Mutating a minibinder against a predicted HD-superfamily hydrolase

An arginine on a loop, with a lysine, a histidine and glutamates for company, was the most distinctive residue at this site. Around that charged cluster lay a more hydrophobic surface rich in prolines. The target was a predicted HD-superfamily hydrolase from Eubacteriales, and the binder was an 88-residue miniprotein with three helices.

Target sequence: MIPIELDQEIREGVFKTLPQIMDIQNEELRNKTADAWTYALQINGFKHIEEMPGSGMPEASALGDQSMHIRAVGYNTLSLYENLSRAYEMDLGLDKDILIASALLHDVGKPYEYNPENRKRWGENQKTTGAPNVRHPAYGTYIAITCGLPEEVVHVCANHSPEGRFVTRSAYATLVHYADDGSWFSLASLFDLNIPKL

Starting binder: MTELEYIQEVVDELRERLENVPLEEKAAVGLRAASLLDYLYDQYAYAGQTDEPDPATGYTKEDFEEMGLDIMVQAIELIEAAEAAINQ

Co-folded model of the target and the binder:
């Protein structure tokens, strides 16, 4: 349960920034997806997803902000799923609404990691807070649970990142992970970026 | 000691542990290396947005070019080694 009243101006901005939210047909899931981004931004002092860096590497981040990254992962995740279904001529059995929500929310923990007040506090108090205090997959898990997202979305938030190599990723998390890496390393190849590849 | 120097020491310890811990503990080593890698990706993104030191951490792009990128490569090697060990 979200413990605060959500700022409707921030929420309207989330819909504008992530138009693929409207492709989620289930109204409850669609609203919870927008609420999760709104909540994460609001409690971390952001007004817009665009205020955060797009990707971890500076040269890739110069190509765009976080909003472009989230949109790319959303489009690529759905395309990967649909193209597999088309090429293999079978219904792959996933819920497309959940897949879209998972892709759009995979980095919802980033506002916590990028909040400059948090970063300053952790930098000054590493022995007691760690640095970072909590990584975005774990914080995104908190956001998704608090906003009432289904377990499938929560799992993707927790396990889409490199840590997920050491768990059994769901099909949703696997698709999101490779769309995320595919976006990153394709841009790195196209622009000759010096990004250490996993 | 700087944070990057401290992280280098952690990576060195993880490398030693990977060689010496039982198979069932190697996933934990890989998990720790993966968390460090992704943390460094985020710190480098922040340091690369401006020529000024990051006000939260003091990191510059030069710090990452001198040391952080090499630590990222080492973390990747540990992740891959842990996976290979587990999958044999």
């Amino acid at each position: 349960m979200i413990p605060i009243e959500l700022d409707q101006e921030i929420r309207e901005g989330v819909f504008k920034t992530l138009p693929q939210i409207m492709d989620i047909q289930n109204e409850e899931l669609r609203n919870k997806t927008a609420d999760a981004w709104t909540y994460a931004l609001q409690i971390n002092g952001f007004k817009h997803i665009e205020e955060m860096p797009g990707s971890g590497m500076p040269e890739a981040s110069a190509l765009g902000d976080q909003s472009m990254h989230i949109r790319a992962v959303g489009y690529n995740t759905l395309s990967l799923y649909e193209n597999l279904s088309r090429a293999y001529e079978m219904d792959l059995g996933l819920d497309k609404d959940i897949l879209i929500a998972s892709a759009l929310l995979h980095d919802v923990g980033k506002p916590y990691e990028y909040n400059p007040e948090n970063r300053k506090r952790w930098g000054e108090n590493q022995k007691t807070t760690g640095a970072p205090n909590v990584r975005h997959p774990a914080y995104g898990t908190y956001i998704a649970i608090t906003c009432g997202l289904p377990e499938e979305v929560v799992h993707v938030c927790a396990n889409h990142s490199p840590e997920g190599r050491f768990v059994t990723r769901s099909a949703y998390a696997t698709l999101v992970h490779y769309a995320d890496d595919g976006s990153w390393f394709s841009l790195a190849s196209l622009f000759d970026l010096n990004i250490p590849k996993l | 000691m700087t944070e990057l120097e401290y992280i280098q020491e952690v990576v060195d310890e993880l490398r030693e542990r990977l060689e010496n811990v039982p198979l069932e503990e190697k996933a934990a080593v890989g998990l720790r290396a993966a968390s460090l890698l992704d943390y460094l990706y985020d710190q480098y993104a922040y340091a690369g947005q401006t020529d000024e030191p990051d006000p939260a951490t003091g990191y510059t792009k030069e710090d990452f070019e001198e040391m952080g990128l090499d630590i990222m490569v080492q973390a990747i090697e540990l992740i891959e080694a842990a996976e290979a060990a587990i999958n044999q």

All structures, and all verdicts on whether binding rose, fell or held, were computed rather than measured. In each round a script mutated the best design so far, and the mutations were kept only if the variant did better. Mutated positions always belong to the binder.

1. The thing to know about E to D at position 3 with A to K at position 82 is that the pair weakened the predicted interaction. E3 on helix 1 had rested against target Q126, and A82 on helix 3 against target F166. The variant could not be placed reliably, so its contacts were unknown. A long, charged lysine may have fitted poorly where a methyl group had met the ring.

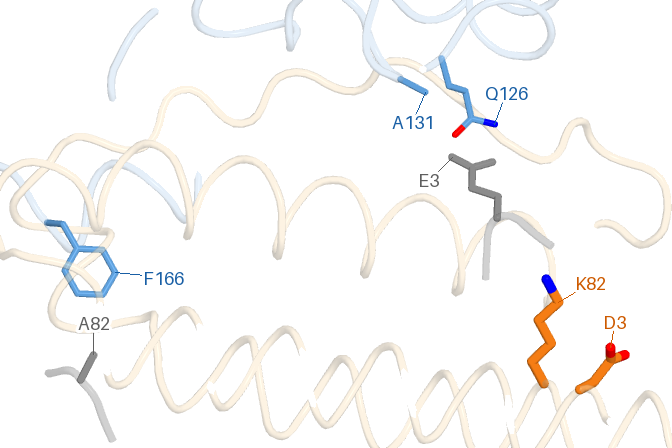
E to D at position 3 and A to K at position 82, overlaid on the earlier pose near target Q126, A131 and F166, with old side chains gray, new ones orange and target residues blue. Only one of the repeated predictions is pictured each time, with dashes for its possible hydrogen bonds; the description keeps to bonds found in a majority of the models.

2. As a result of D to Q at position 38 and Y to M at position 39, predicted affinity was lost. On helix 2, D38 had formed a salt bridge with target R135, while Y39 had lain against target A131 and P132. No dependable complex emerged. Glutamine lacks the charge and methionine lacks the flat ring that suits a proline, so either loss could have mattered.

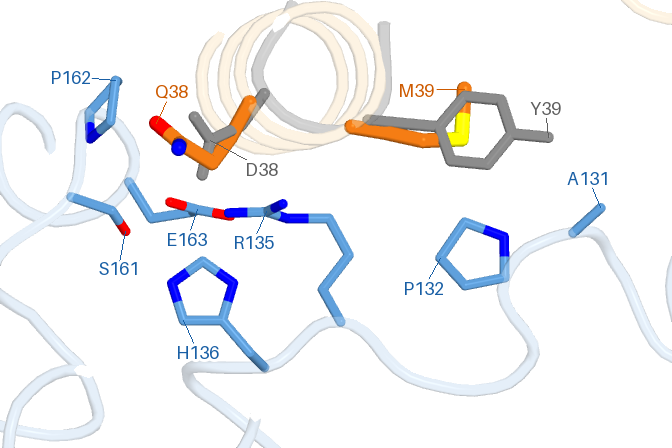
D to Q at position 38 and Y to M at position 39, with target A131, P132, R135 and E163.

3. For I to W at position 76 and E to Q at position 83, the consequence was worse modelled binding. On helix 3, I76 had nestled against the target's C-terminal P196, K197 and L198, and E83 had paired with target R165. The new arrangement was uncertain, but tryptophan may have crowded that tail, and glutamine could not preserve a salt bridge.

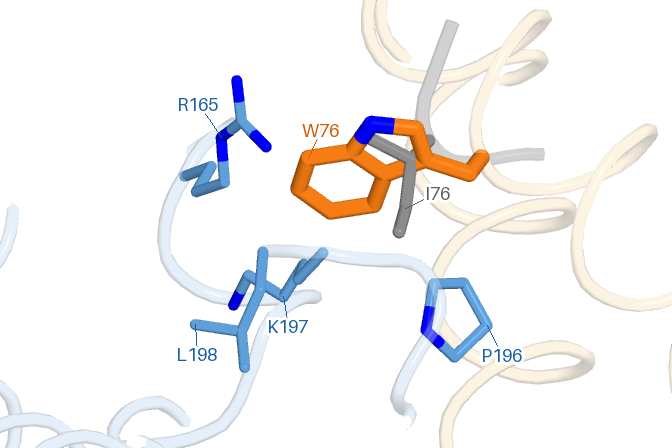
I to W at position 76, with target R165, P196, K197 and L198.

4. The point about I to F at position 76 with I to M at position 79 is that they weakened the computed interaction. Both isoleucines had touched target L198, with I79 also reaching target R165 and F166. The replacements were still hydrophobic, which suggested that shape mattered along this stretch, though there was no trustworthy structure to check.

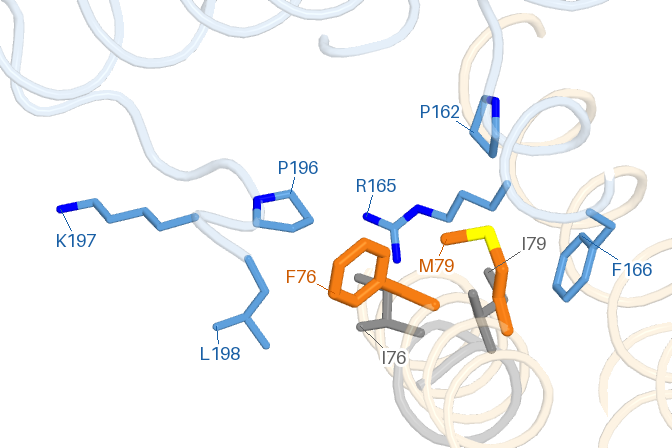
I to F at position 76 and I to M at position 79, with target R165, F166, P196 and L198.

5. With L to F at position 37 and D to Y at position 54, predicted affinity fell. L37 on helix 2 had met target L198, and D54, in the loop after that helix, had made a salt bridge to target R119. The variant found no convincing position. Extra bulk against the leucine and removal of the loop's charge were both plausible causes.

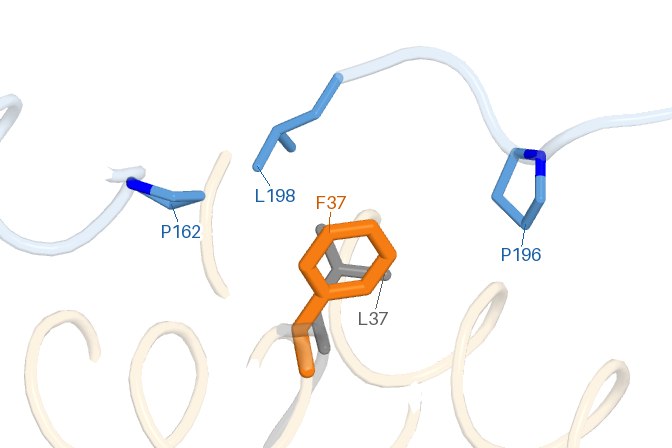
L to F at position 37, with target P162, P196 and L198.

6. Next came A to I at position 34 and Q to H at position 49, and modelled binding worsened. A34 had sat against target P162 and E163, while Q49, farther along helix 2, had touched target P53. The new contacts were unresolved. A branched isoleucine may have needed more room than alanine left, although the histidine could also have been responsible.

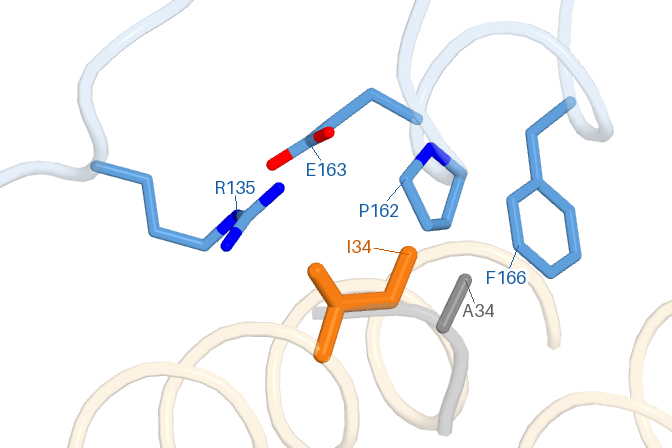
A to I at position 34, with target R135, P162, E163 and F166.

7. What to know about D to N at position 38 with Y to F at position 44 is that they weakened the predicted interaction. Asparagine kept the size of D38 but removed the charge facing target R135. Phenylalanine kept the ring that had lain on target M57 and P58 but dropped its hydroxyl. The charge looked the likelier cause, with no reliable model to confirm it.

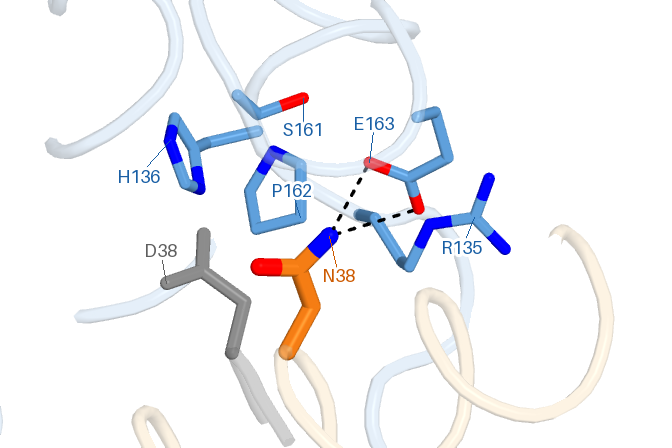
D to N at position 38, with target R135, H136, P162 and E163.

8. As a result of D to E at position 38 and D to T at position 54, computed affinity dropped. The aspartates had paired with target R135 and R119, respectively, and the variant's placement was unclear. Glutamate kept the charge, but its extra length may have been awkward so near target E163. Threonine gave up the loop's salt bridge, which could equally have explained the result.

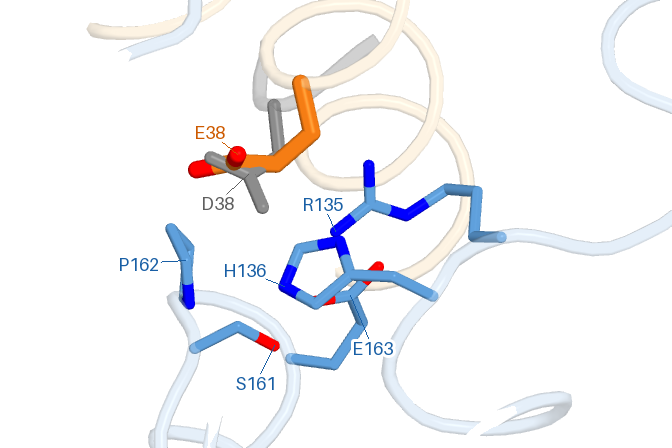
D to E at position 38, with target R135, H136, P162 and E163.

9. For L to K at position 31 and A to P at position 34, the consequence was poorer predicted binding. Both original residues had leaned on target E163, and A34 on target P162 too. No credible complex was obtained. Lysine might in principle pair with that glutamate, but proline lacks a backbone amide hydrogen and may have distorted helix 2. The starting sequence remained the best design so far.

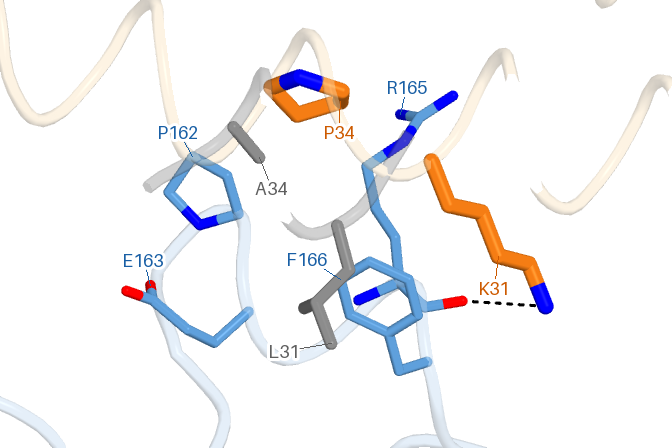
L to K at position 31 and A to P at position 34, with target P162, E163 and F166.

10. The thing to know about E to Q at position 3 with Q to T at position 43 is that they greatly strengthened the predicted interaction. Q3 kept the contact with target Q126 and added target A131, while T43 only grazed target R119, to which Q43 had hydrogen bonded. Binder D42 gained a salt bridge to target R135 and a hydrogen bond to target H136, and binder A45 replaced Y46 against target P53. Helix 2 may have settled better into the charged cluster, though neither mutation could be credited alone. Both were kept.

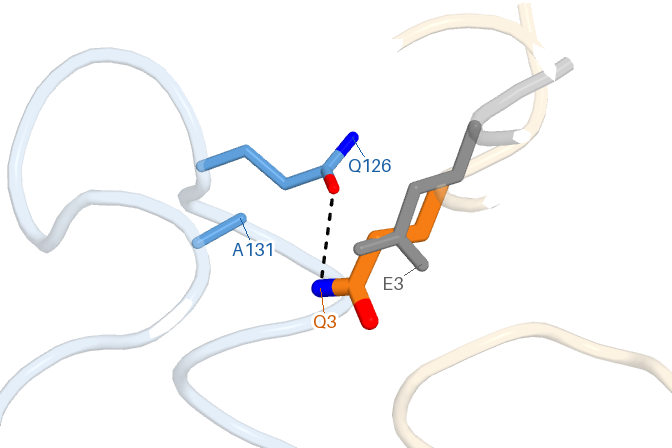
E to Q at position 3, with target Q126 and A131.

11. Following A to E at position 82 and E to L at position 83, much of the predicted affinity was lost. Both original side chains had contacted target F166, and E83 had also bridged to target R165. The variant could not be positioned with confidence. Shifting the acid by one residue plausibly broke the ion pair and put a charge against the aromatic ring.

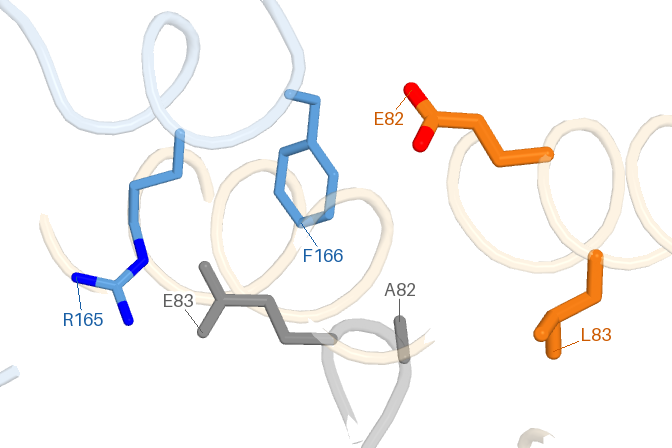
A to E at position 82 and E to L at position 83, overlaid on the earlier pose near target R165 and F166.

12. Then came L to E at position 37 and Y to L at position 39, and modelled binding worsened sharply. L37 had covered target L198, and Y39 had rested on target P132. No firm picture of the new interface emerged. Burying a carboxylate against leucine is usually costly, and losing the ring on the proline may have added to that.

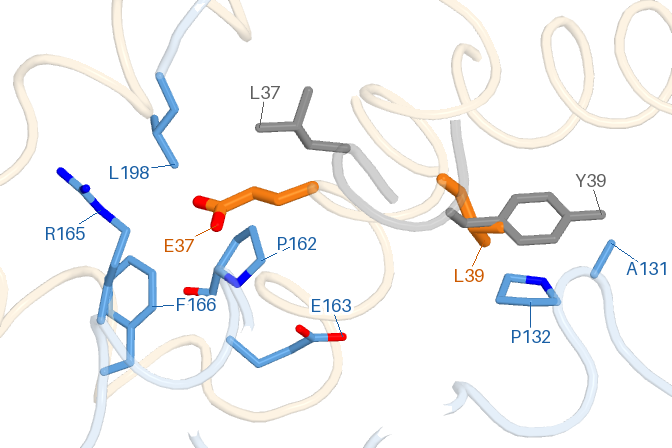
L to E at position 37 and Y to L at position 39, overlaid on the earlier pose near target P132, P162 and L198.

13. The point about L to Y at position 31 with M to I at position 72 is that they strengthened the computed interaction. Y31 kept the leucine's contacts with target E163 and F166 and extended to target V167. I72 on helix 3 met target P196 as methionine had, while binder Q3 stopped packing against target Q126. Broader aromatic coverage or the less flexible isoleucine may have helped. Both were carried forward.

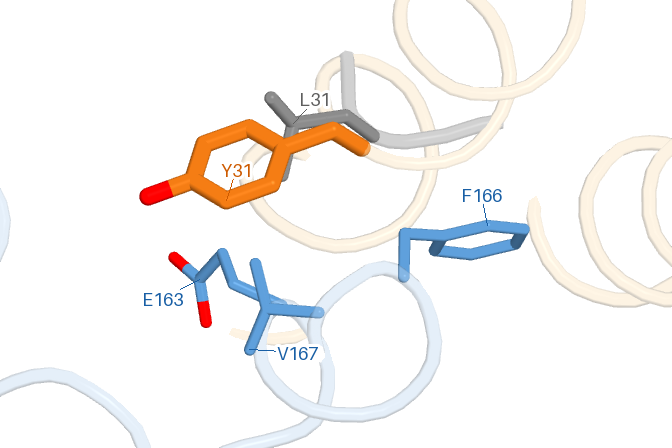
L to Y at position 31, with target E163, F166 and V167.

14. As a result of G to F at position 30 and D to M at position 38, predicted affinity fell steeply. G30 on helix 2 had only brushed target F166, whereas D38 had held target R135. The variant's binding geometry was uncertain. Methionine could not supply the salt bridge, and a phenyl ring may not have fitted where there had been no side chain.

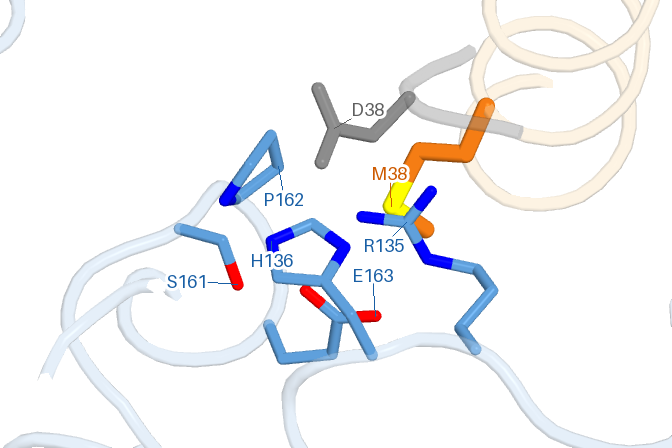
D to M at position 38, with target R135, H136, P162 and E163.

15. For G to A at position 30 and Y to M at position 41, the consequence was much worse modelled binding. Y41 on helix 2 had packed against target G56 and I195 and hydrogen bonded to the backbone of target P196. Methionine offered neither ring nor hydroxyl. That seemed a bigger change than a methyl group near target F166, but no dependable structure settled the matter.

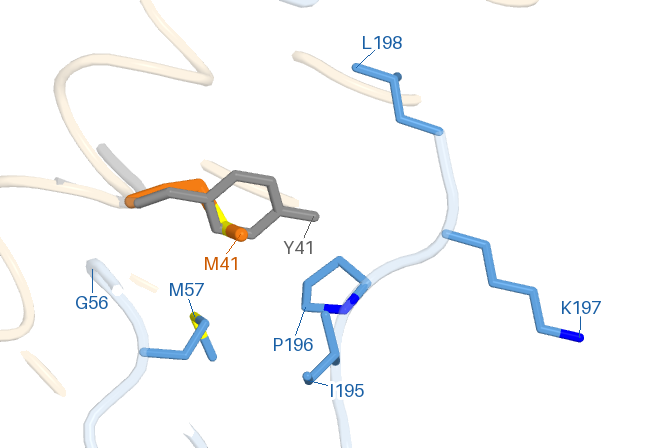
Y to M at position 41, with target G56, M57, I195 and P196.

16. What to know about D to A at position 42 with I to F at position 76 is that they greatly weakened the predicted interaction. D42 had made salt bridges to target K110 and R135 and hydrogen bonds to target Y114 and H136, none of which a methyl side chain could replace. Phenylalanine may also have fitted badly against the target's tail, as suspected in round 4. The new contacts could not be assigned.

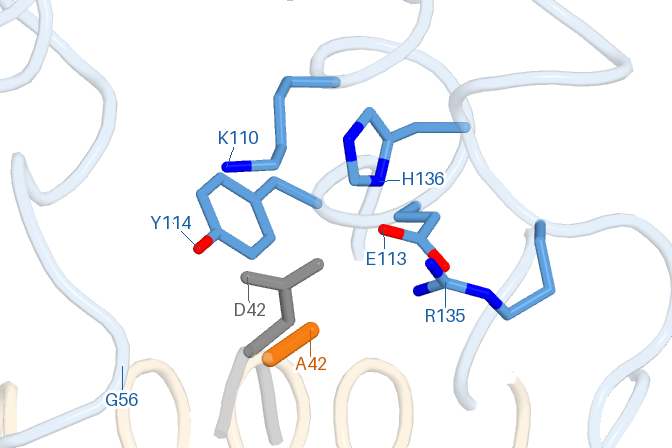
D to A at position 42, with target K110, Y114, R135 and H136.

17. With L to I at position 36 and K to A at position 61, predicted affinity was gained. L36 on helix 2 had skimmed target A131 and P132, and I36 made no lasting contact. K61 on helix 3 had lain against target P58, which A61 hardly reached. These local changes did not explain the gain. Elsewhere, binder Q3 added a backbone hydrogen bond to target Q126 and binder I7 met target A131, so helix 1 may have shifted favorably. Both mutations were kept.

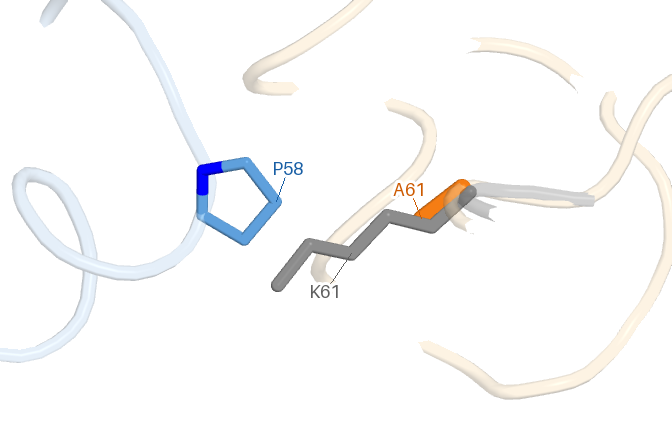
K to A at position 61, with target P58.

18. Next came Q to N at position 3 and Y to H at position 44, and modelled binding became far worse. N3 hydrogen bonded to target Q126 but lost target A131. H44 kept target P58 and bonded to the backbone of target G56, but left target M57. Binder Y41 moved from target I195 to target G56 and M57, and binder A34 lost target F166. The polar contacts apparently did not repay the disturbed packing, and the pair was dropped.

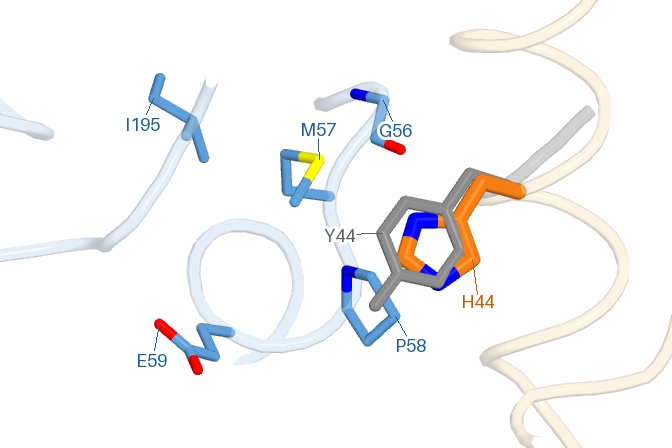
Y to H at position 44, with target G56, M57, P58 and I195.

The best design overall came from round 17 and was predicted to bind far better than the start. It carried Q3 and T43 from round 10, Y31 and I72 from round 13, and I36 and A61 from round 17.

Final binder: MTQLEYIQEVVDELRERLENVPLEEKAAVGYRAASILDYLYDTYAYAGQTDEPDPATGYTAEDFEEMGLDIIVQAIELIEAAEAAINQ

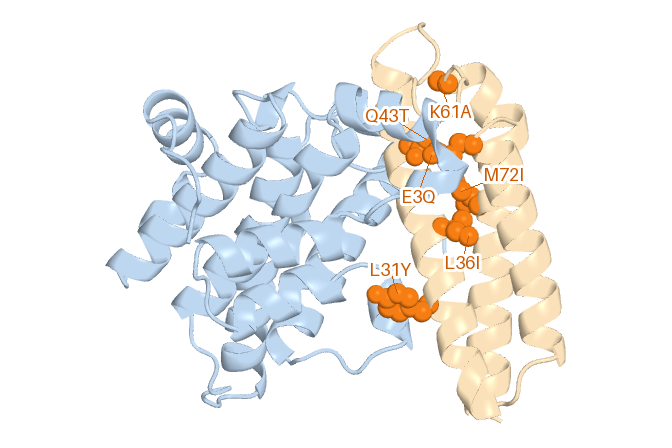
The whole final complex, with the target pale blue, the binder pale orange and side chains that differ from the start as orange spheres.

Every round changed two residues, so preferences at single positions were inferences. At the center, the predictions favored aspartates at binder positions 38 and 42, both facing target R135, with D42 also engaging target K110 and H136. They favored keeping acids at positions 54 and 83 as well, opposite target R119 and R165.

Around those charges, the predictions favored closely fitted packing. Binder tyrosines served at position 31 against target F166 and V167, at 39 against target P132, at 41 against target I195 and P196, and at 44 against target M57 and P58. Aliphatic side chains at 37, 72, 76 and 79 covered the target's tail, and alanines at 34 and 82 sat against target F166. Glutamine at 3 reached both Q126 and A131 on the target, and threonine at 43 hydrogen bonded to target R119 in the final model.

The predictions argued against neutralizing the paired acids, giving up the tyrosines at 39, 41 or 44, putting large rings at 37 or 76, adding charge at 37 or 82, and placing bulk or proline at 34.